We started from a nanobody of 125 residues, modelled against an ArsR/SmtB family transcription factor from Actinomycetes.

The target's sequence: MLGRARAGLLEALRSPATTTELARALGVTPSAVSQHLRVLREAGLAERERSGRHVVHGITALGTSLLA

The starting nanobody: QVQLVESGGGSVQAGGSLRLSCVASGDIPRIKLLGWFRQAPGKEREGVAALITVLGKAYYADSVKGRFTVSLDNAKNTVYLQMNSLKPEDTALYYCAAKTGRIKSLFSVEDFDYWGQGTQVTVSA

In silico complex, binder last:
């Protein structure tokens, strides 16, 4: 269950996005997105970068290869 | 610290099936990758299958695709390798392995942190 949700989030991260943008796109709460993003970052599948006042999330090279 | 214990090995004739089990204990939440490897006599240890726990997705070496299936029972902290249509060339010592932290590769021996002691699979013609 949670693995499918995280795989869907990883697909969305092919386009860099903020937590709020991802929550809106996936129809879930920002808190749920943040929890999934932390797990993906800990595994090395997602990364984040500060862009001004915002944090933008993206997929890593490894994450991309696993979605093929 | 993670401990891994394999079981379920044995002898079977070609065309047969076996299911291997690997029970994990210790720091389970940190496991990001579970792998099955095998080593035949005189050969290097090779990756057979991998499961990315946080995605619930499995990946296979070309030599076993369509014949082997990985599954996970989270309640028992057990990963399984179902091996169908077994061939003599599948004869090997099979190892369960785990990676904690950031995943680097799916099938490279040097990238896995924890290993079981192995369970023997023998497939006779």
């Amino acid at each position: 269950m949670l693995g499918r949700a995280r795989a869907g989030l990883l697909e969305a991260l092919r386009s860099p996005a903020t937590t709020t943008e991802l929550a809106r796109a996936l129809g879930v709460t920002p808190s749920a997105v943040s929890q999934h993003l932390r797990v993906l970052r800990e595994a090395g599948l997602a990364e984040r970068e500060r862009s001004g006042r915002h944090v933008v999330h993206g997929i890593t090279a490894l994450g991309t290869s696993l979605l093929a | 610290q993670v401990q891994l214990v394999e079981s379920g090995g044995g002898s079977v004739q070609a065309g047969g099936s076996l299911r291997l089990s690997c029970v994990a204990s210790g720091d389970i939440p940190r496991i990001k990758l579970l792998g099955w490897f095998r080593q035949a006599p005189g050969k290097e240890r090779e990756g057979v299958a991998a499961l990315i726990t946080v995605l619930g997705k499995a990946y296979y070496a070309d030599s076993v695709k369509g014949r082997f299936t990985v599954s996970l029972d989270n309640a028992k902290n057990t990963v399984y390798l179902q091996m169908n249509s077994l061939k003599p060339e599948d004869t090997a010592l099979y190892y369960c392995a785990a990676k904690t932290g950031r995943i680097k590769s799916l099938f490279s021996v040097e990238d896995f942190d924890y290993w079981g002691q192995g369970t023997q699979v023998t497939v006779s013609a």

Every structure and binding outcome here was predicted by computation, and none was measured. Residues are numbered sequentially along each chain, not by an antibody scheme.

The nanobody sat on a mostly helical surface. In its CDR2 loop, L55 nestled among the target's R6, A7, L10 and L45, while V54 touched target V39 and hydrogen bonded through its backbone to R6. The binder's I52 and Y59, with L106 from CDR3, gathered around target L66. Also in CDR3, R102 and I103 hydrogen bonded to the target's backbone at R41 and A43, and in CDR1, K32 formed a salt bridge with target E42.

A script chose the edits, and each trial was made from, and compared with, the best design so far, which I'll call the parent. Edited residues always belong to the binder.

## Trial 1: V54Q+L55Q

We began with two glutamines in CDR2, replacing the valine beside target R6 and V39 and the leucine among R6, A7, L10 and L45. The variant's predicted grip was far looser than before. It found no reliable placement, so there were no new contacts to read. Polar amides probably suited this greasy patch poorly, though the two edits could not be judged separately.

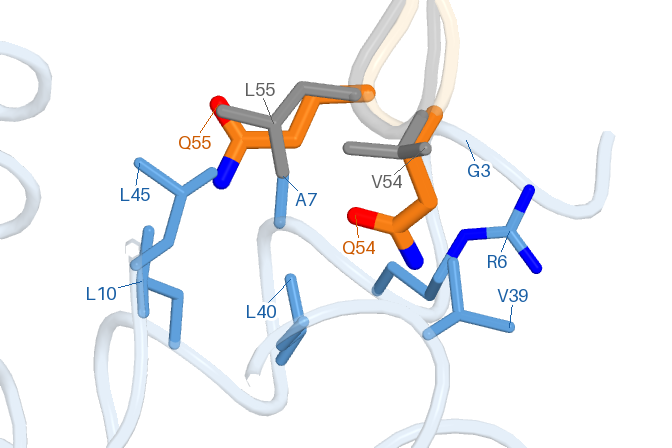
V54Q+L55Q laid onto the parent's pose near target R6, L10, V39 and L45, with old side chains gray, new ones orange and target residues blue. Dashes in these pictures mark polar contacts in a single prediction; the discussion ignores those that don't recur across predictions.

## Trial 2: L55F+K104Y

Next, L55, in its niche by target L10 and L45, became phenylalanine, and CDR3's K104, which only grazed target L62, became tyrosine. With this pair, computed binding came out far weaker than for the parent. How the variant sat was uncertain. The ring may have been too bulky for the niche, but the tyrosine could also have mattered.

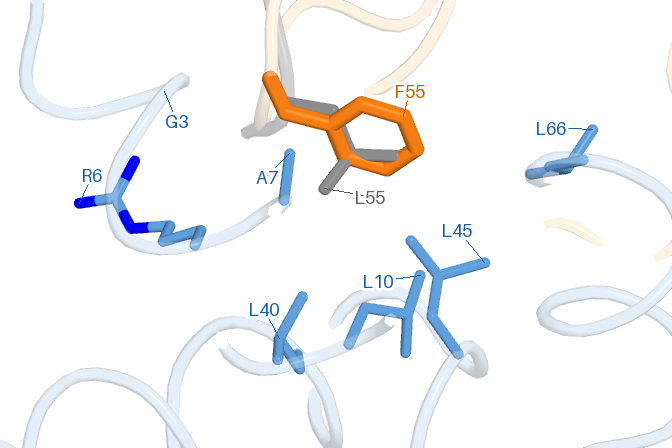
L55F among target R6, A7, L10, L40 and L45.

## Trial 3: I31V+D111E

This trial shortened I31 in CDR1 and lengthened D111 in CDR3, neither of which had a lasting contact with the target. The binder ended up binding worse in the prediction. The new residues made no steady contact either, but the salt bridge from binder K32 to target E42 disappeared. That suggested an indirect effect on loop shape.

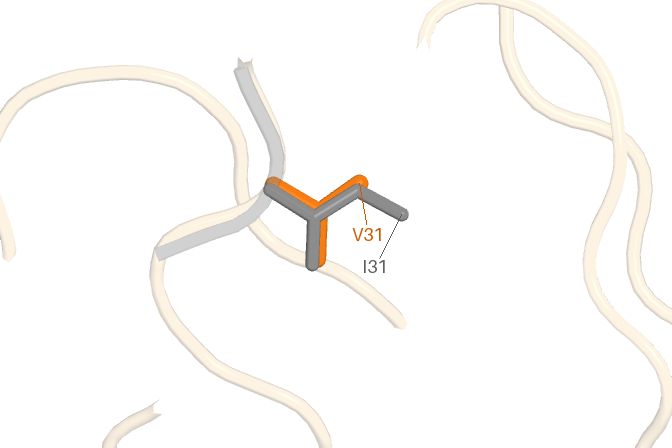
I31V, with no target residue near enough to draw.

## Trial 4: G56A+I103A

Alanine replaced both G56, a CDR2 residue with no steady partner, and I103, which leaned on target L62 and shared a backbone hydrogen bond with A43. The variant was predicted to bind much less strongly than the parent. A103 kept the backbone bond but no longer reached L62, and binder K32 lost its salt bridge. Lost hydrophobic packing was a plausible cause, although the edit at 56 may have contributed.

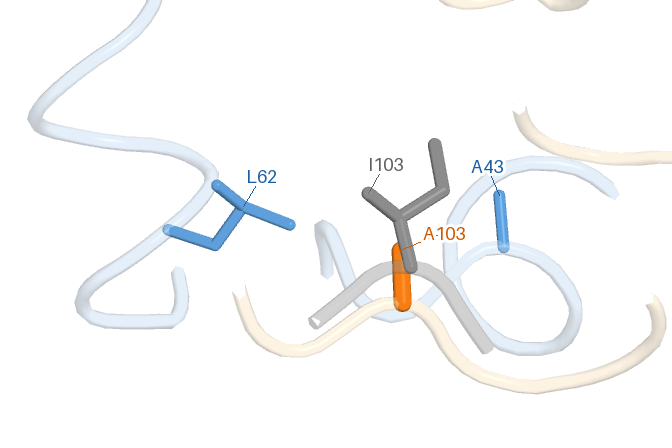
I103A beside target A43 and L62.

## Trial 5: I52M+Y59M+R102W

Methionines replaced I52 and Y59, both resting on target L66, with the tyrosine also bonding to its backbone. Tryptophan replaced R102, which bonded to target R41 and lay against G44. The modelled grip was much looser than before, and no convincing arrangement emerged. Methionine lacks tyrosine's hydroxyl and tryptophan lacks arginine's flexible reach, so several contacts may have failed together.

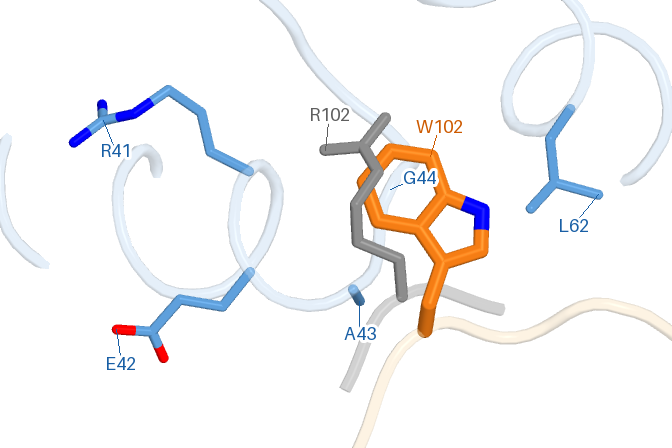
R102W near target R41, E42, A43 and G44.

## Trial 6: P29S+D111E+F112Y

Here P29 in CDR1 and D111 and F112 in CDR3 were edited, none of them in steady touch with the target. Predicted binding came out weaker than for the parent. The replacements gained no partners, so the contacts did not explain the result. D111E was also present in trial 3, which made it a suspect, but it was never tried alone.

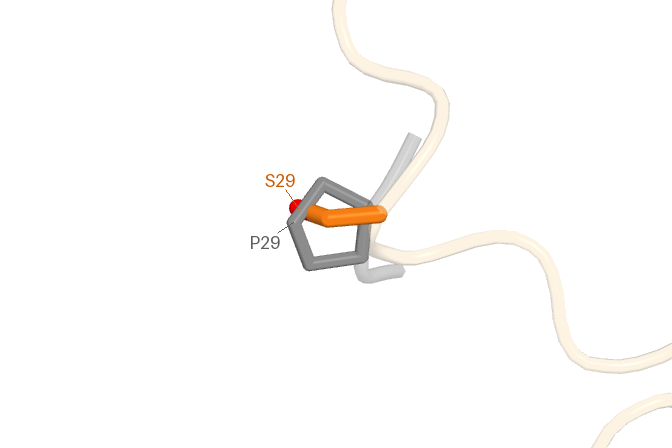
P29S, with no target residue within drawing range.

## Trial 7: I52V+V54Y

In CDR2, I52, against target L66, shrank to valine, while V54, beside target R6 and V39, grew to tyrosine. The binder ended up, by computation, binding about as well as before, and the parent stayed.

V52 still touched L66. Y54 spread across target R6, H36, V39 and L40 and hydrogen bonded to H36, but the backbone bond to R6 was gone. Binder L55 traded target R6 and L45 for L66, and binder K57 gained a bond to L66's backbone. Gains and losses perhaps cancelled.

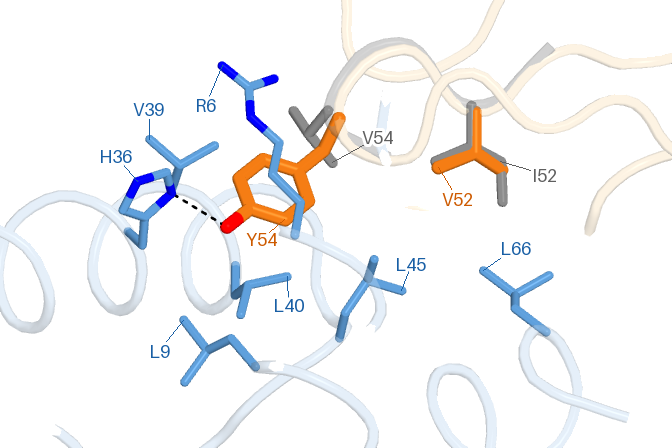
I52V+V54Y with target R6, H36, V39, L40 and L66.

## Trial 8: L55F+G56K+L106F

Phenylalanines replaced L55, in the niche by target L10, and L106, on target L66, while the unengaged G56 became lysine. This variant was expected to bind far less strongly than the parent. It could not be placed with confidence. All three side chains had grown, so crowding was a reasonable guess, and the shared L55F echoed trial 2.

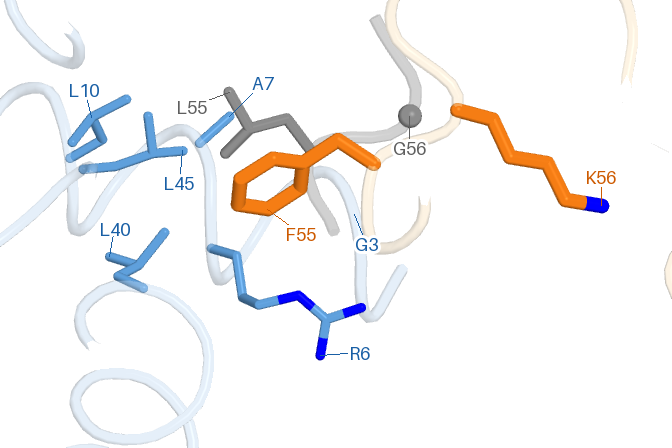
L55F+G56K near target G3, R6, A7 and L10.

## Trial 9: I28T+K32S+K57R

In CDR1, I28 had no steady contact, and K32 paired with target E42 and touched A43. They became threonine and serine, while CDR2's K57, which brushed target L66, became arginine. The predicted grip was tighter than before, and all three edits were carried forward in a new parent.

S32 still touched A43 without the salt bridge, T28 made no steady contact, and R57 skimmed target A7, E11, L66 and L67. The bridge was evidently dispensable here. Arginine's broad, positive tip near the acidic E11 may have helped, but no single edit could claim the gain.

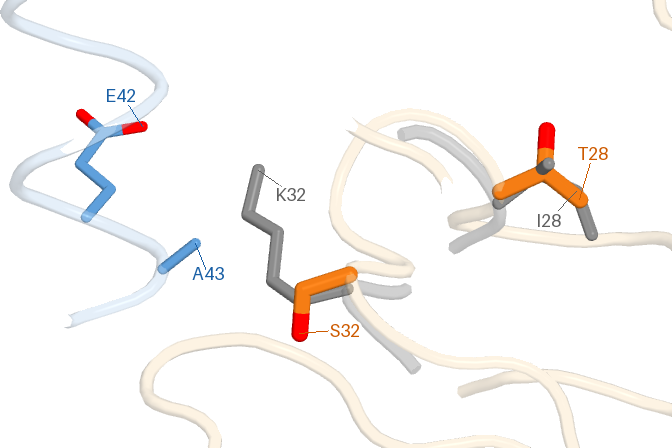
I28T+K32S, shown with target E42 and A43.

## Trial 10: L55S+R57I+R102K

Serine replaced L55 in its hydrophobic niche, isoleucine replaced R57 near target E11, and lysine replaced R102, which in this parent met target G44 and bonded backbone to backbone with E42. Modelled binding came out far weaker than for the parent, with no dependable position for the binder. A small, polar serine probably left the niche unfilled, though losing either arginine could have added to the cost.

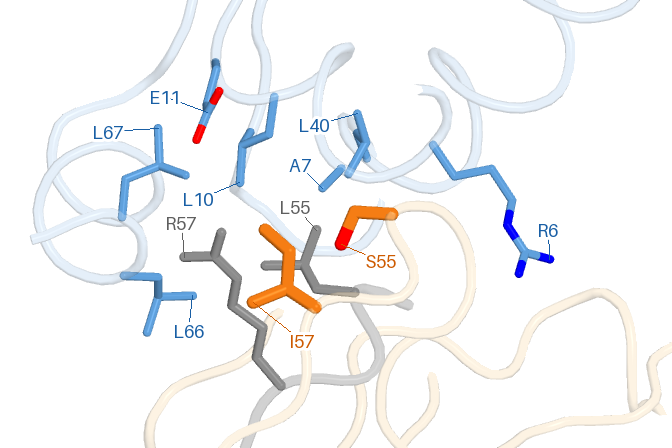
L55S+R57I near target A7, L10, E11 and L66.

## Trial 11: L55I+I103A

L55, against target R6, A7, L10 and L45, became its isomer isoleucine, and I103, against target L62, became alanine. The binder ended up with much worse predicted binding. I55 lost L45 and A103 lost L62, although the backbone bond to target A43 survived and binder R57 gained a salt bridge with target E11. Together with trial 4, this suggested that position 103 needed a substantial side chain as well as its backbone bond.

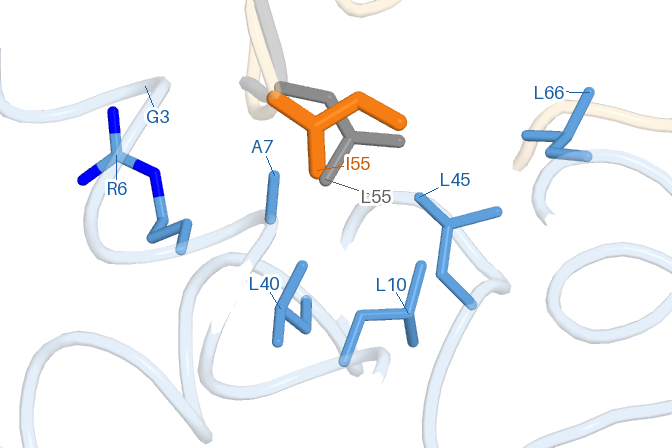
L55I among target R6, A7, L10 and L45.

## Trial 12: I52V+G56D

Valine replaced I52 on target L66, and aspartate replaced G56, which by now just grazed target G3. The variant was computed to bind more strongly than the parent, and it took over with both edits.

V52 kept L66, D56 settled against G3, and binder L55 added L66 while keeping its other partners. The smaller valine may have made room for the leucine, since the same new contact accompanied I52V in trial 7. The aspartate's added contact could have helped too.

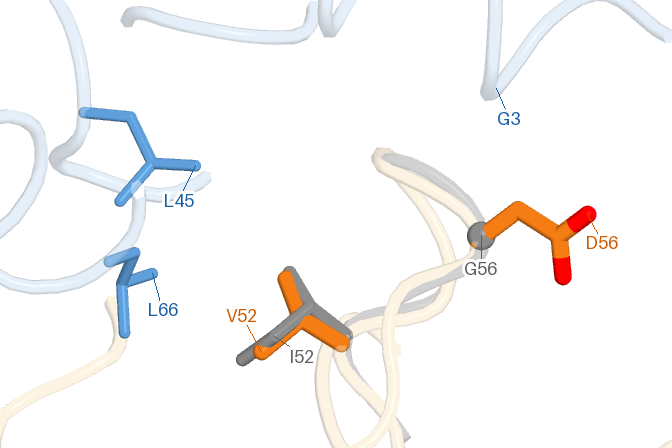
I52V+G56D with target G3, L45 and L66.

## Trial 13: L55F+Y59F+L106R

All three residues edited here touched target L66, with L55 also filling its niche and Y59 bonding to L66's backbone. The variant's computed grip was far looser than before, and its placement was unresolved. Each edit offered a possible reason: extra bulk at 55, a missing hydroxyl at 59, and a charge at 106 facing a hydrophobic side chain.

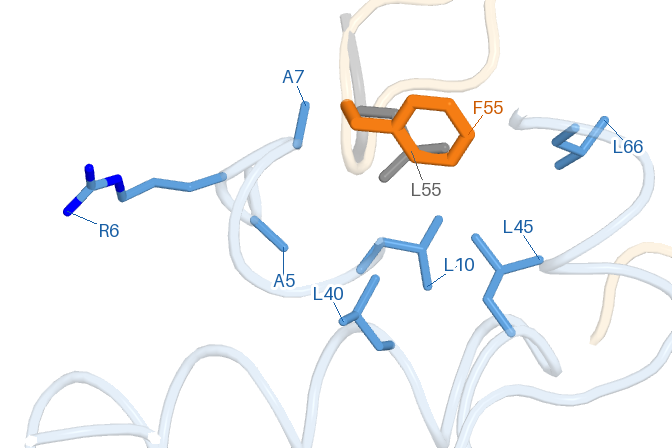
L55F near target R6, L10, L45 and L66.

## Trial 14: V52I+D56G+R57K

Three CDR2 positions returned to their starting residues: V52 on target L66, D56 on target G3, and R57, loosely near target A7, E11, L66 and L67. Predicted binding came out far weaker than for the parent.

I52 still met L66, but G56 only brushed G3 and K57 only brushed L66. Elsewhere, binder V54 lost a contact with target A43, L55 lost L66, and R102 lost its bond to target R41. As a group, the parent's three residues seemed to help seat the wider interface.

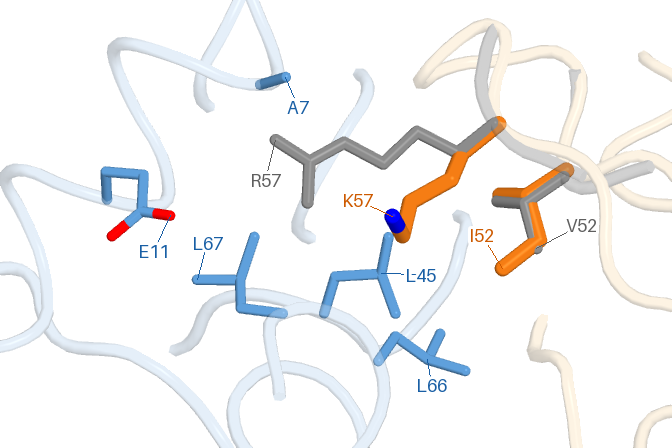
V52I+R57K with target A7, E11, L66 and L67.

## Trial 15: L55D+Y59K+R102I

Charged residues replaced L55 in its niche and Y59 on target L66, while isoleucine replaced R102, which bonded to the backbone of target R41 and E42. In the model, the binder ended up binding far worse.

It shifted on the target, with D55 keeping only L10, I102 keeping only G44, and D56 leaving G3. K59 bonded to the backbone of target L66 and A68, and R57 engaged target E11 and L66. Those additions apparently could not offset an acid in a greasy niche and the lost bonds at 102.

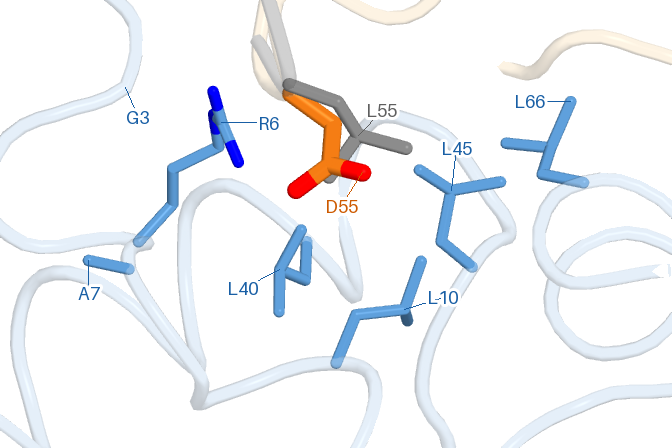
L55D among target R6, A7, L10, L45 and L66.

## Trial 16: R102L+I103F+L106F

This trial stayed within CDR3, editing R102 along target R41, E42 and G44, I103 at A43 and L62, and L106 on L66. The variant was predicted to bind far less strongly than the parent. L102 touched A43, F103 touched L62 and L66, and F106 stayed on L66, but the hydrogen bonds from 102 and 103 were gone. Hydrophobic contact was probably a poor substitute along this stretch of target backbone.

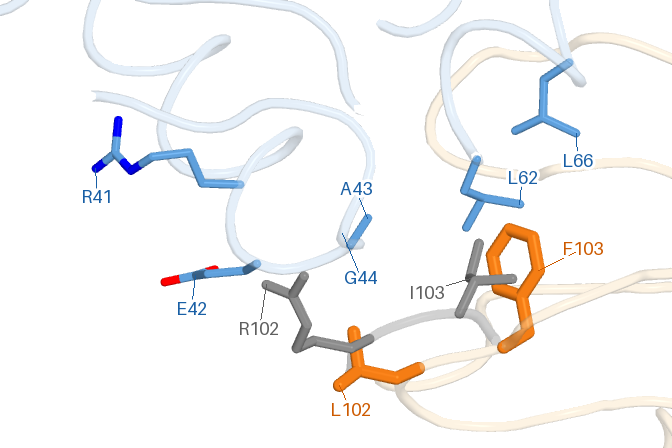
R102L+I103F beside target R41, E42, A43, L62 and L66.

## Trial 17: L55I+G101D+I103F

Isoleucine replaced L55 in its niche, aspartate replaced CDR3's G101, which skimmed target E42 and A43, and phenylalanine replaced I103 on target L62. The expected grip was about as tight as before, so the parent stayed.

I55 lost target L45, and D101 remained peripheral. F103 gave up its backbone bond but reached target L45, L62 and L66, while binder R57 paired with target E11 and R102 touched A43. The ring may have covered what I55 left bare, as alanine could not in trial 11.

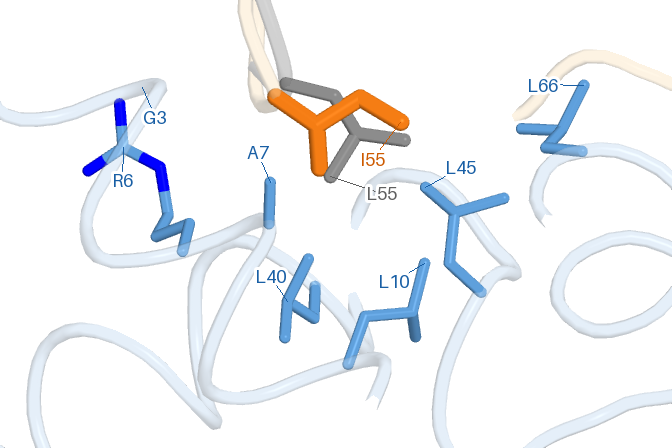
L55I with target A7, L10, L45 and L66.

## What the predictions favored

The best design came from trial 12. It carried I28T+K32S+I52V+G56D+K57R, had a confidently modelled interface, and was predicted to bind far better than the start.

Its sequence: QVQLVESGGGSVQAGGSLRLSCVASGDTPRISLLGWFRQAPGKEREGVAALVTVLDRAYYADSVKGRFTVSLDNAKNTVYLQMNSLKPEDTALYYCAAKTGRIKSLFSVEDFDYWGQGTQVTVSA

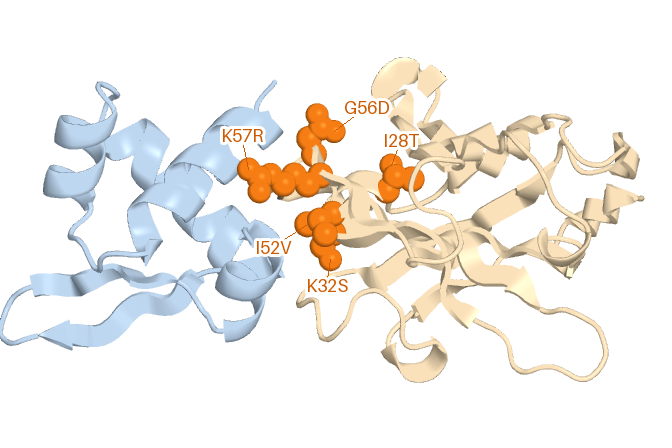
The whole final complex, with the target pale blue, the binder pale orange and side chains that differ from the start as orange spheres.

So what did this target want? The predictions favored leucine at binder position 55, fitted among target R6, A7, L10, L45 and L66. Isoleucine was tolerated in one combination, whereas every variant with a polar, charged or aromatic residue there fared far worse, always alongside other edits. Around target L66, they favored valine at 52, leucine at 106 and a hydrogen-bonding tyrosine at 59. Valine sufficed at 54, and aspartate at 56 and arginine at 57 belonged to the preferred combination, while the salt bridge from 32 was not required.

In CDR3, the predictions favored arginine at 102, bonded to the target's backbone, and a sizeable hydrophobic residue at 103 to cover target L62. They argued against trimming 103 to alanine, giving up the hydrogen bonds at both 102 and 103, or assuming that a loop residue without target contacts could be changed for free.